Researcher: The target is a DUF4864 domain-containing protein from Rhodobacterales, with this sequence: MRTTLLAAAVALGLAGPAPAQGVDTQIRDVIGGQIEALRADDFAKAFTFASPQIQGLFGTAERFGDMVRQGYPMVWRPSDIRFGGLTERGGASYQSVLITDQAGEVHLLEYEMVMTSDGWEINGVRFLRPGAFGA

The starting design is an 87-residue minibinder: RKFLRVRVRFKLDDEPIDITLFLNVDEDTKKVSVFAFFRAPNYLFYFLPGTVTLDDDGDYVDVEVTFEDLDDDDKTYTVKVKVKLKR

Folding the sequences together gives this model.
């Protein structure tokens, strides 16, 4: 096992509805799944997308939800979400996300993604400068 | 275990910077976990997630976080905060 835990995507080539198989699609599904849980005020479900480090720090879904509403209200109540580039650095994967809030203001975010035994999980979110989208 | 929310405000080149720290302090093991975010209109910094250590007396946590200017890899800033755990 390498120091970076990357899940290998396996494409089976079967007909029918295909789940996302690539790393970038898996990461987008995780981020999108958490945002959908946040839209529904399902903080228990939203908390399950967070890495063990984040879960251990906040301890409860309620504390995690409070942090999201305080620091990332555009993630709690987005009007539009667009995924940008996916980069790797320092052993982690970073997904840029452009979020439009309910007031129409655009926020550029970067999700730090880590691979765990349970799959890709969210280890942090930071704001990026305008014009960094896609980096 | 204690969970704390700390706000730190200062100016960097006349721009107000507002950092929020969340601390999880394990008083038995003396380990501290930190999560940080900040609000600035046009400055975005990369916070390195980290764990800091309870001081020897157990009354304070010394928090040191480093953040990096995304447009200039050579510019780094360190924020040092002493947080009182009792009262």
């Amino acid at each position: 096992m390498r120091t970076t835990l990357l899940a290998a995507a396996v494409a089976l080539g079967l007909a029918g509805p295909a789940p996302a198989q690539g790393v970038d699609t898996q990461i987008r599904d995780v981020i999108g799944g958490q945002i959908e849980a946040l839209r529904a005020d399902d903080f228990a479900k939203a908390f399950t997308f967070a890495s063990p480090q984040i879960q251990g720090l906040f301890g409860t879904a309620e504390r995690f939800g409070d942090m999201v509403r305080q620091g990332y209200p555009m993630v709690w109540r987005p009007s539009d979400i667009r995924f940008g580039g996916l980069t790797e650095r320092g052993g982690a994967s970073y997904q840029s996300v452009l979020i439009t809030d309910q007031a129409g203001e655009v926020h550029l975010l970067e999700y730090e993604m880590v691979m765990t035994s349970d799959g890709w999980e969210i280890n942090g979110v930071r704001f990026l400068r305008p014009g960094a989208f896609g980096a | 275990r204690k969970f704390l929310r700390v706000r730190v405000r200062f100016k960097l080149d006349d721009e107000p910077i507002d950092i929020t720290l969340f601390l999880n302090v394990d008083e038995d093991t003396k380990k501290v976990s930190v999560f940080a975010f900040f609000r600035a209109p046009n400055y975005l910094f990369y916070f390195l997630p980290g764990t800091v250590t309870l001081d020897d007396d157990g009354d304070y946590v010394d928090v040191e976080v480093t953040f990096e200017d995304l447009d200039d890899d050579d510019k780094t800033y360190t924020v040092k905060v002493k947080v009182k755990l009792k009262r």

Where does it sit?

Modeller: Its strands lie across a helical surface of the target that includes Leu57, Phe58, Met67 and Gln70, and it reaches toward the target's loop at Arg129. All structures here, and all verdicts on binding, are computed rather than measured. Each variant is made from the best design so far and compared with it.

Researcher: Binder Asn24 hydrogen-bonds to the target backbone at Gly56 and Leu57, and binder Phe38 grazes target Phe127. Do N24Y and F38Y weaken or strengthen the grip?

Modeller: They greatly weaken the predicted grip, leaving no reliable pose. Tyrosine may be too long to make asparagine's backbone bonds, though either swap could be responsible.

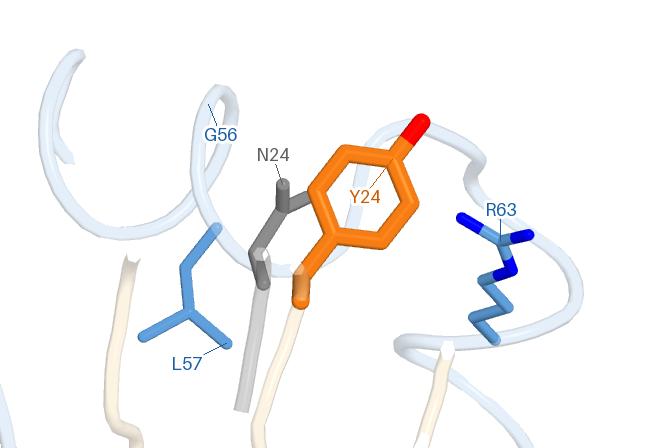
N24Y on the earlier pose, with the old side chain gray, the new one orange, and target Gly56, Leu57 and Arg63 blue. Dashes in these pictures mark polar contacts in a single prediction; the description keeps to bonds found in a majority of the models.

Researcher: Binder Phe22 rests against target Phe58 and Met67, while binder Phe45 brushes target Arg126. Is complex formation favoured or disfavoured by F22L with F45H?

Modeller: Strongly disfavoured in the prediction, with no clear placement for the binder. Leucine may cover too little of that hydrophobic patch.

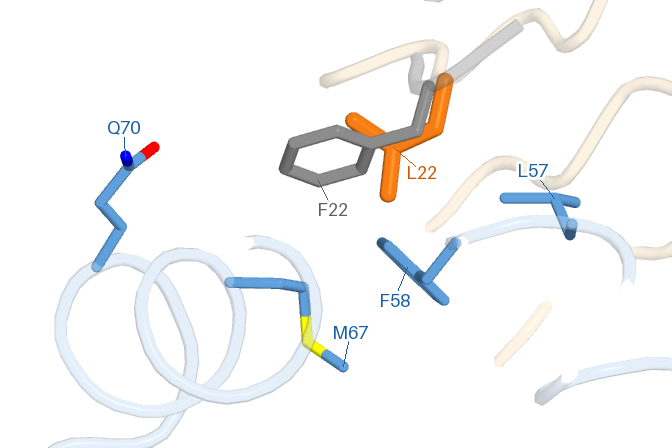
F22L on the earlier pose, near target Phe58 and Met67.

Researcher: Binder Arg5 lies against target Gln70 and hydrogen-bonds to it. Does R5K, with F45L beside target Arg126, compromise recognition?

Modeller: No, predicted recognition improves, and both swaps are carried forward. Binder Lys5 keeps the hydrogen bond, while Leu45 has no lasting target contact. These contacts don't explain the gain.

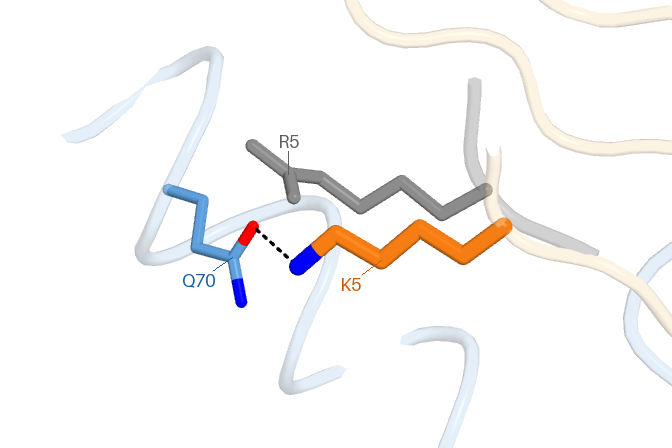
R5K beside target Gln70.

Researcher: Binder Phe3 now touches target Leu57, Phe58 and Arg63, and binder Phe37 meets target Gln70 and Gly71. F3Y with F37Y: good idea or bad idea for binding?

Modeller: Bad idea; predicted binding drops sharply and the pose becomes uncertain. Each ring gains only a hydroxyl, so at least one site may lack room or a partner for that polar group.

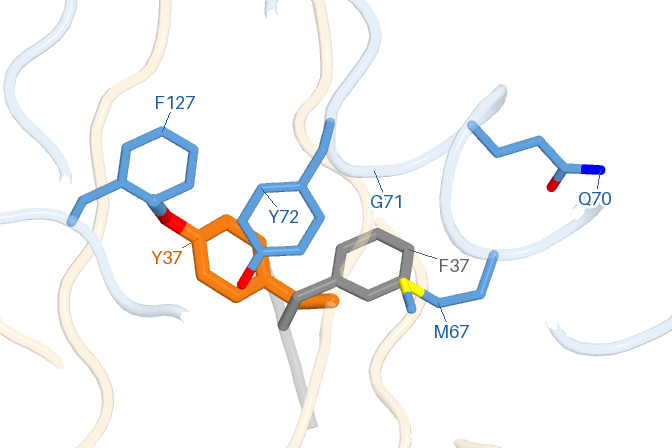
F37Y near target Gln70, Gly71 and Tyr72.

Researcher: Binder Arg1 has no stable target contact, while binder Asp69 makes a backbone hydrogen bond to target Arg129. Do R1Y and D69Q loosen or tighten the grip?

Modeller: They loosen the modelled grip severely, and no dependable pose remains. A backbone bond needs no particular side chain, but aspartate might help position it.

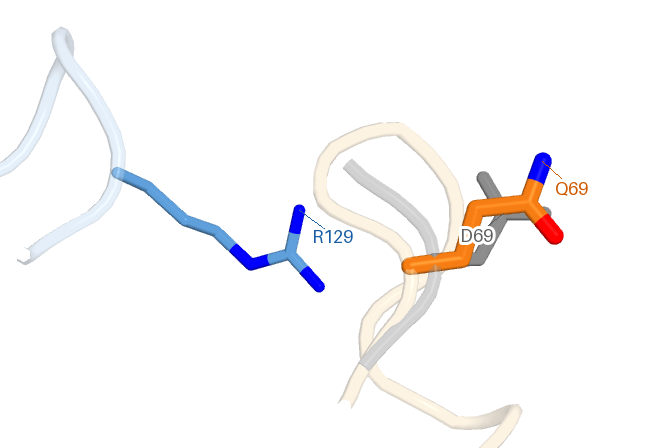
D69Q on the earlier pose, near target Arg129.

Researcher: Binder Asp71 only skims target Arg129 at this stage. Is association favoured by D71F, with R1F at the binder's non-contacting tip?

Modeller: It is predicted to be heavily disfavoured, with no convincing pose. Losing a negative charge near the target's arginine could matter, as could the aromatic ring at binder position 1.

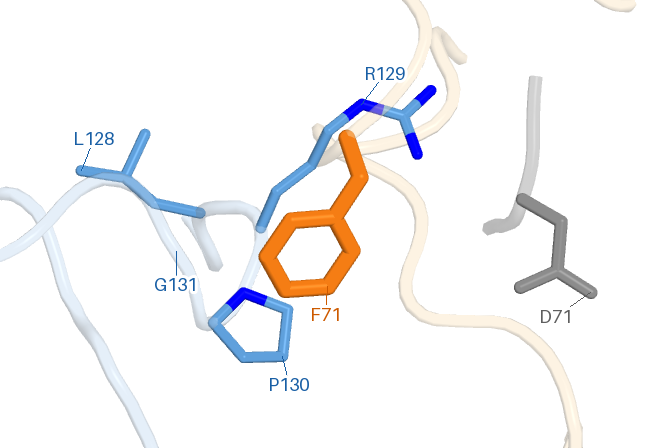
D71F on the earlier pose, near target Arg129 and Pro130.

Researcher: Binder Pro49 makes no consistent contact, and binder Asp72 just reaches target Arg129. Do P49S and D72Y compromise recognition?

Modeller: Yes, predicted recognition is compromised. Neither new residue holds a contact with the target, so the interface offers little explanation.

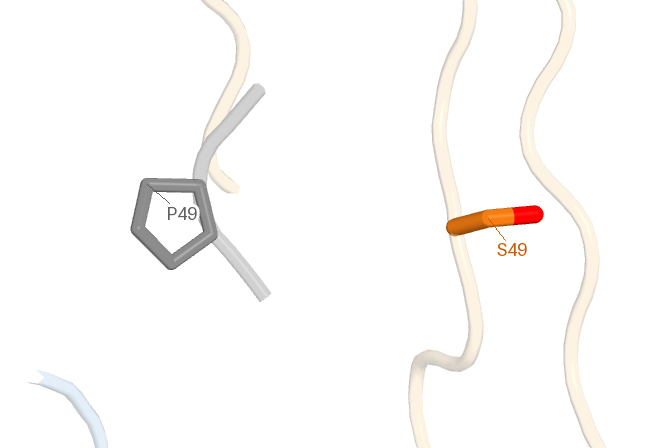
P49S, with the old binder laid onto the new pose.

Researcher: Binder Lys5 bonds to target Gln70, and binder Phe22 covers target Phe58 and Met67. K5L with F22V: good or bad for binding?

Modeller: Bad; computed binding falls steeply, and the binder cannot be placed reliably. Leucine's side chain cannot hydrogen-bond, and valine probably leaves the patch underfilled.

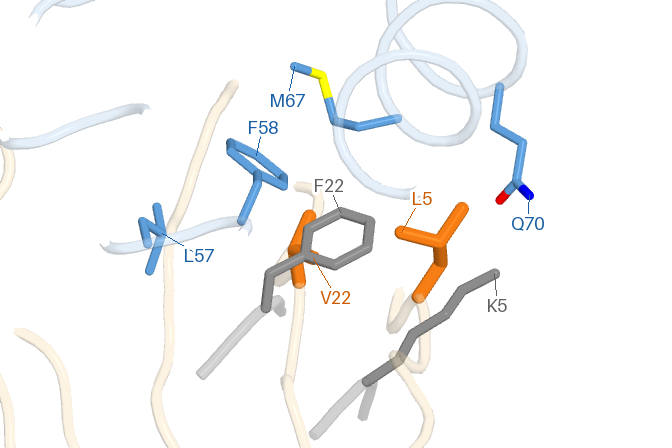
F22V and K5L near target Phe58, Met67 and Gln70.

Researcher: Binder Ser33 sits against target Leu57. Does S33Y, with D72Y at the fringe of target Arg129, weaken or strengthen the hold?

Modeller: It weakens the predicted hold greatly, with no trustworthy pose. Tyrosine may crowd a spot that suits serine, although D72Y also appeared in an earlier setback.

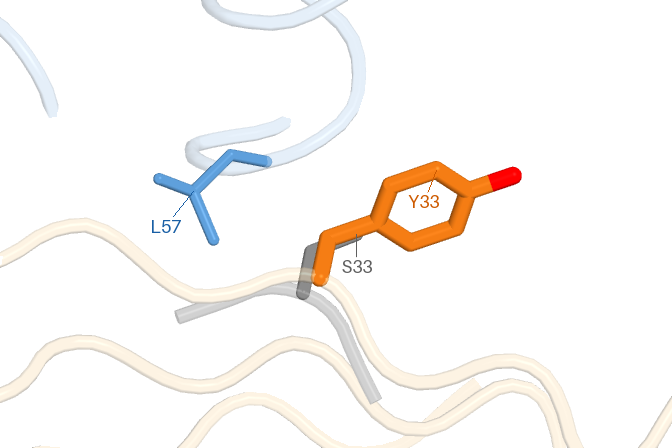
S33Y beside target Leu57.

Researcher: S33K alters that same contact with target Leu57, and V32A changes a binder residue with no regular target partner. Is complex formation favoured or disfavoured?

Modeller: Disfavoured, the prediction says. Binder Lys33 still touches target Leu57, but a long, charged side chain may fit less well there. Trimming the valine could also unsettle the binder's strand.

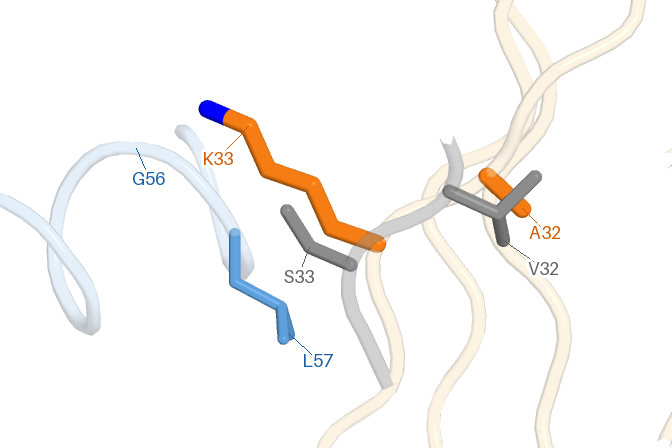
S33K and V32A near target Gly56 and Leu57.

Researcher: Binder Phe3 leans on target Leu57, Phe58 and Arg63, and binder Asn24 bonds to the adjacent target backbone. Do F3D and N24L impair recognition?

Modeller: Yes, modelled recognition suffers badly, and the pose is unresolved. The pair probably inverts the chemistry needed, putting charge against hydrophobic side chains and hydrocarbon against polar backbone.

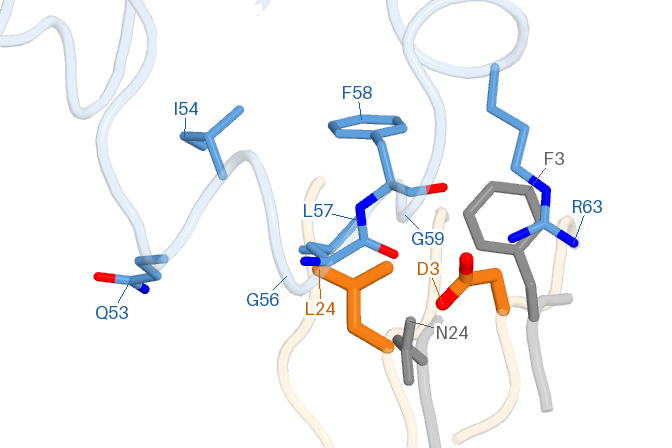
N24L and F3D on the earlier pose, near target Gly56, Leu57, Phe58 and Arg63.

Researcher: The binder's Phe3 and Phe22 both press on target Phe58. F3R with F22M: good idea or bad?

Modeller: Bad idea; expected binding plunges, with no credible pose. Methionine stays hydrophobic, but the pair removes both rings, which suggests that aromatic packing matters here.

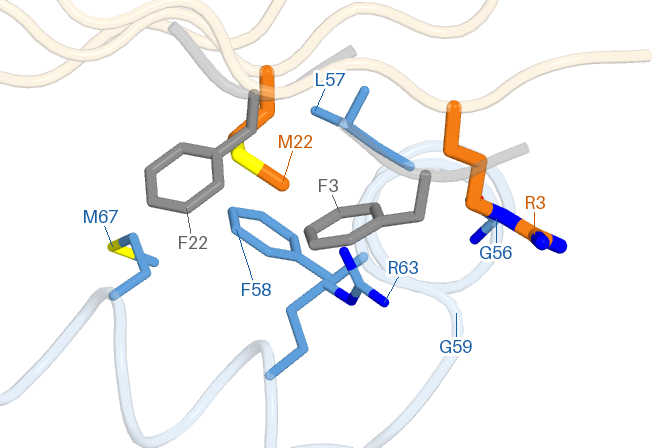
F3R and F22M near target Phe58, Arg63 and Met67.

Researcher: Binder Lys5 hydrogen-bonds to target Gln70, and binder Arg39 to the backbone of target Gly71. Do K5Q and R39N weaken or strengthen the grip?

Modeller: Neither; the predicted grip is essentially unchanged, and the swaps are not kept. Binder Gln5 preserves its bond, while Asn39 loses contact. The pose shifts, bringing binder Pro41 and Asn42 against target Arg129 and binder Leu44 against target Arg126, which may offset the loss.

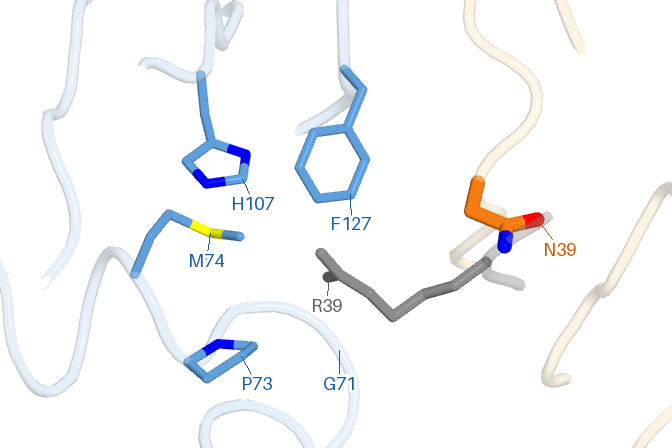
R39N near target Gly71, His107 and Phe127.

Researcher: Neither Leu48 nor Pro49 of the binder engages the target steadily. Is complex formation favoured or disfavoured by L48N with P49L?

Modeller: Favoured in the prediction, making this the best design so far. Binder Asn48 hydrogen-bonds to the target's Tyr72 and Val125 backbone, and binder Leu49 nestles against target Gln53 and Ile54. Binder Leu70 also picks up target Pro130. The broader interface probably explains the gain, though neither swap can be credited alone.

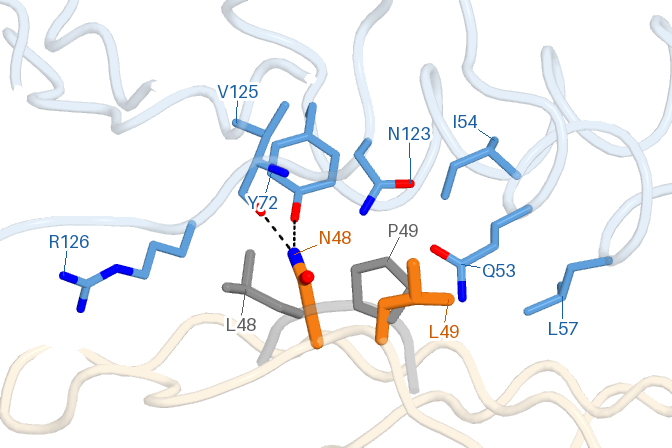
L48N and P49L near target Gln53, Ile54, Tyr72 and Val125.

Researcher: Binder Asp69 still has its backbone bond to target Arg129, which binder Asp72 grazes. Do D69A and D72E compromise recognition?

Modeller: Yes, predicted recognition is severely compromised. Neither new residue keeps a contact. Target Arg129 also loses a salt bridge with binder Glu68 and a backbone bond with binder Leu70, which leaves target Pro130 too. The aspartates may help shape this whole binder segment.

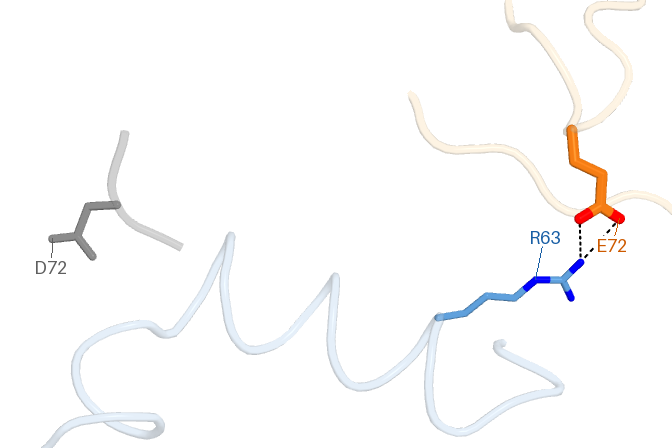
D72E near target Arg63, with the old binder laid onto the new pose.

Researcher: Binder Phe22 covers target Phe58 and Met67, and binder Phe37 meets target Met67, Gln70 and Gly71. F22V with F37N: good or bad for binding?

Modeller: Bad; computed binding drops a long way, and no pose is dependable. Replacing both rings with small side chains likely hollows out the packing around target Met67.

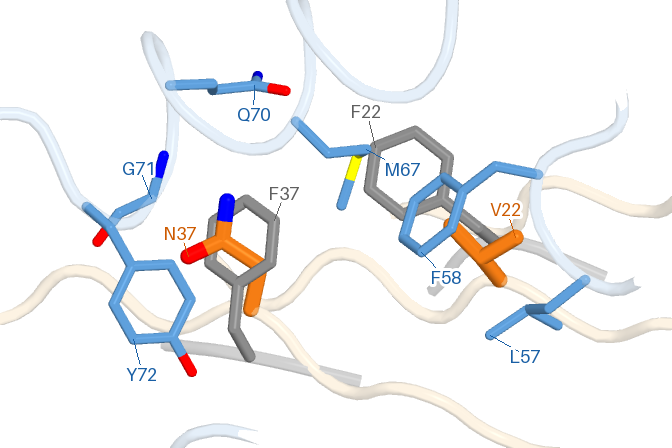
F37N and F22V near target Phe58, Met67 and Gly71.

Researcher: F22T changes the same ring over target Phe58 and Met67, while L45F replaces a binder leucine that brushes target Arg126 and Phe127. Is the grip weaker or stronger?

Modeller: Much weaker, as modelled, with the binder's position left uncertain. Threonine is probably too small and polar for the patch, although undoing F45L may contribute.

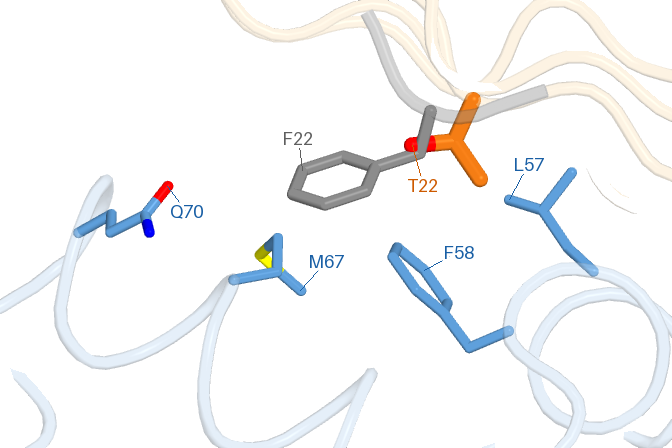
F22T near target Phe58 and Met67.

Researcher: Binder Leu70 touches target Arg129 and Pro130, with a backbone bond to the arginine. Is complex formation favoured by L70A together with F22W, over target Phe58 and Met67?

Modeller: Strongly favoured in the prediction, and both swaps stay. Binder Trp22 keeps those partners and adds target Gln70, while binder Ala70 retains only the packing against target Arg129. Binder Phe37 trades target Met67 and Gln70 for Tyr72 and Phe127, binder Phe35 leaves target Tyr72, and binder Arg39 hydrogen-bonds to target His107. The larger ring plausibly fills the patch better, but its effect cannot be separated from that of L70A.

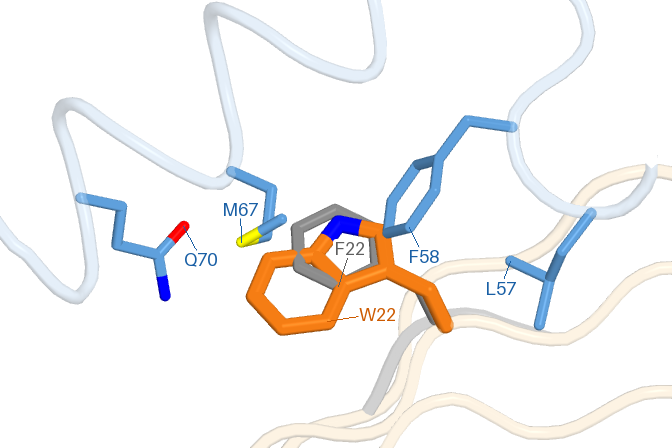
F22W near target Phe58, Met67 and Gln70.

Researcher: Which design is best overall?

Modeller: That one, with predicted binding far better than the start. It carries R5K, F22W, F45L, L48N, P49L and L70A: RKFLKVRVRFKLDDEPIDITLWLNVDEDTKKVSVFAFFRAPNYLLYFNLGTVTLDDDGDYVDVEVTFEDADDDDKTYTVKVKVKLKR

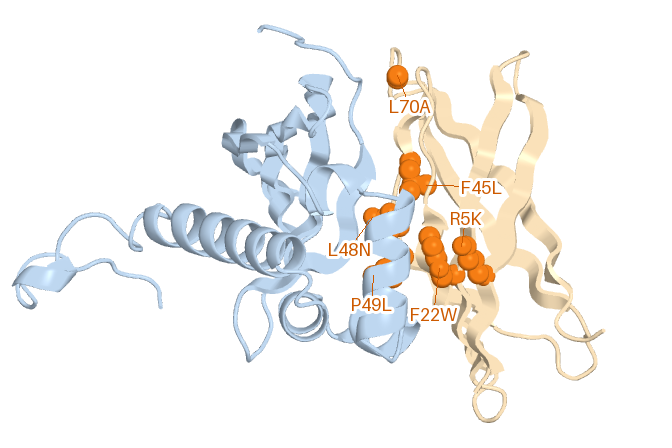
The final complex, with the target pale blue, the binder pale orange and side chains changed from the start as orange spheres.

Researcher: What does this target want from a binder?

Modeller: The swaps all came in pairs, so lessons about single positions are inferences. The predictions favour an aromatic core, with binder Phe3, Trp22 and Phe35 over the target's Leu57, Phe58 and Met67 patch, and binder Phe37 against target Gly71, Tyr72 and Phe127.

Around that core they favour polar anchors: binder Asn24 and Asn48 bonding to the target backbone, and lysine or glutamine at binder position 5 bonding to target Gln70. They also favour leucine at binder position 49 against target Ile54, a small residue at binder position 33, and an acidic segment facing target Arg129, where binder Asp71 forms a salt bridge in the final design.

They argue against shrinking the core rings or making them polar, adding bulk at binder positions 24 and 33, and replacing the binder's aspartates near target Arg129.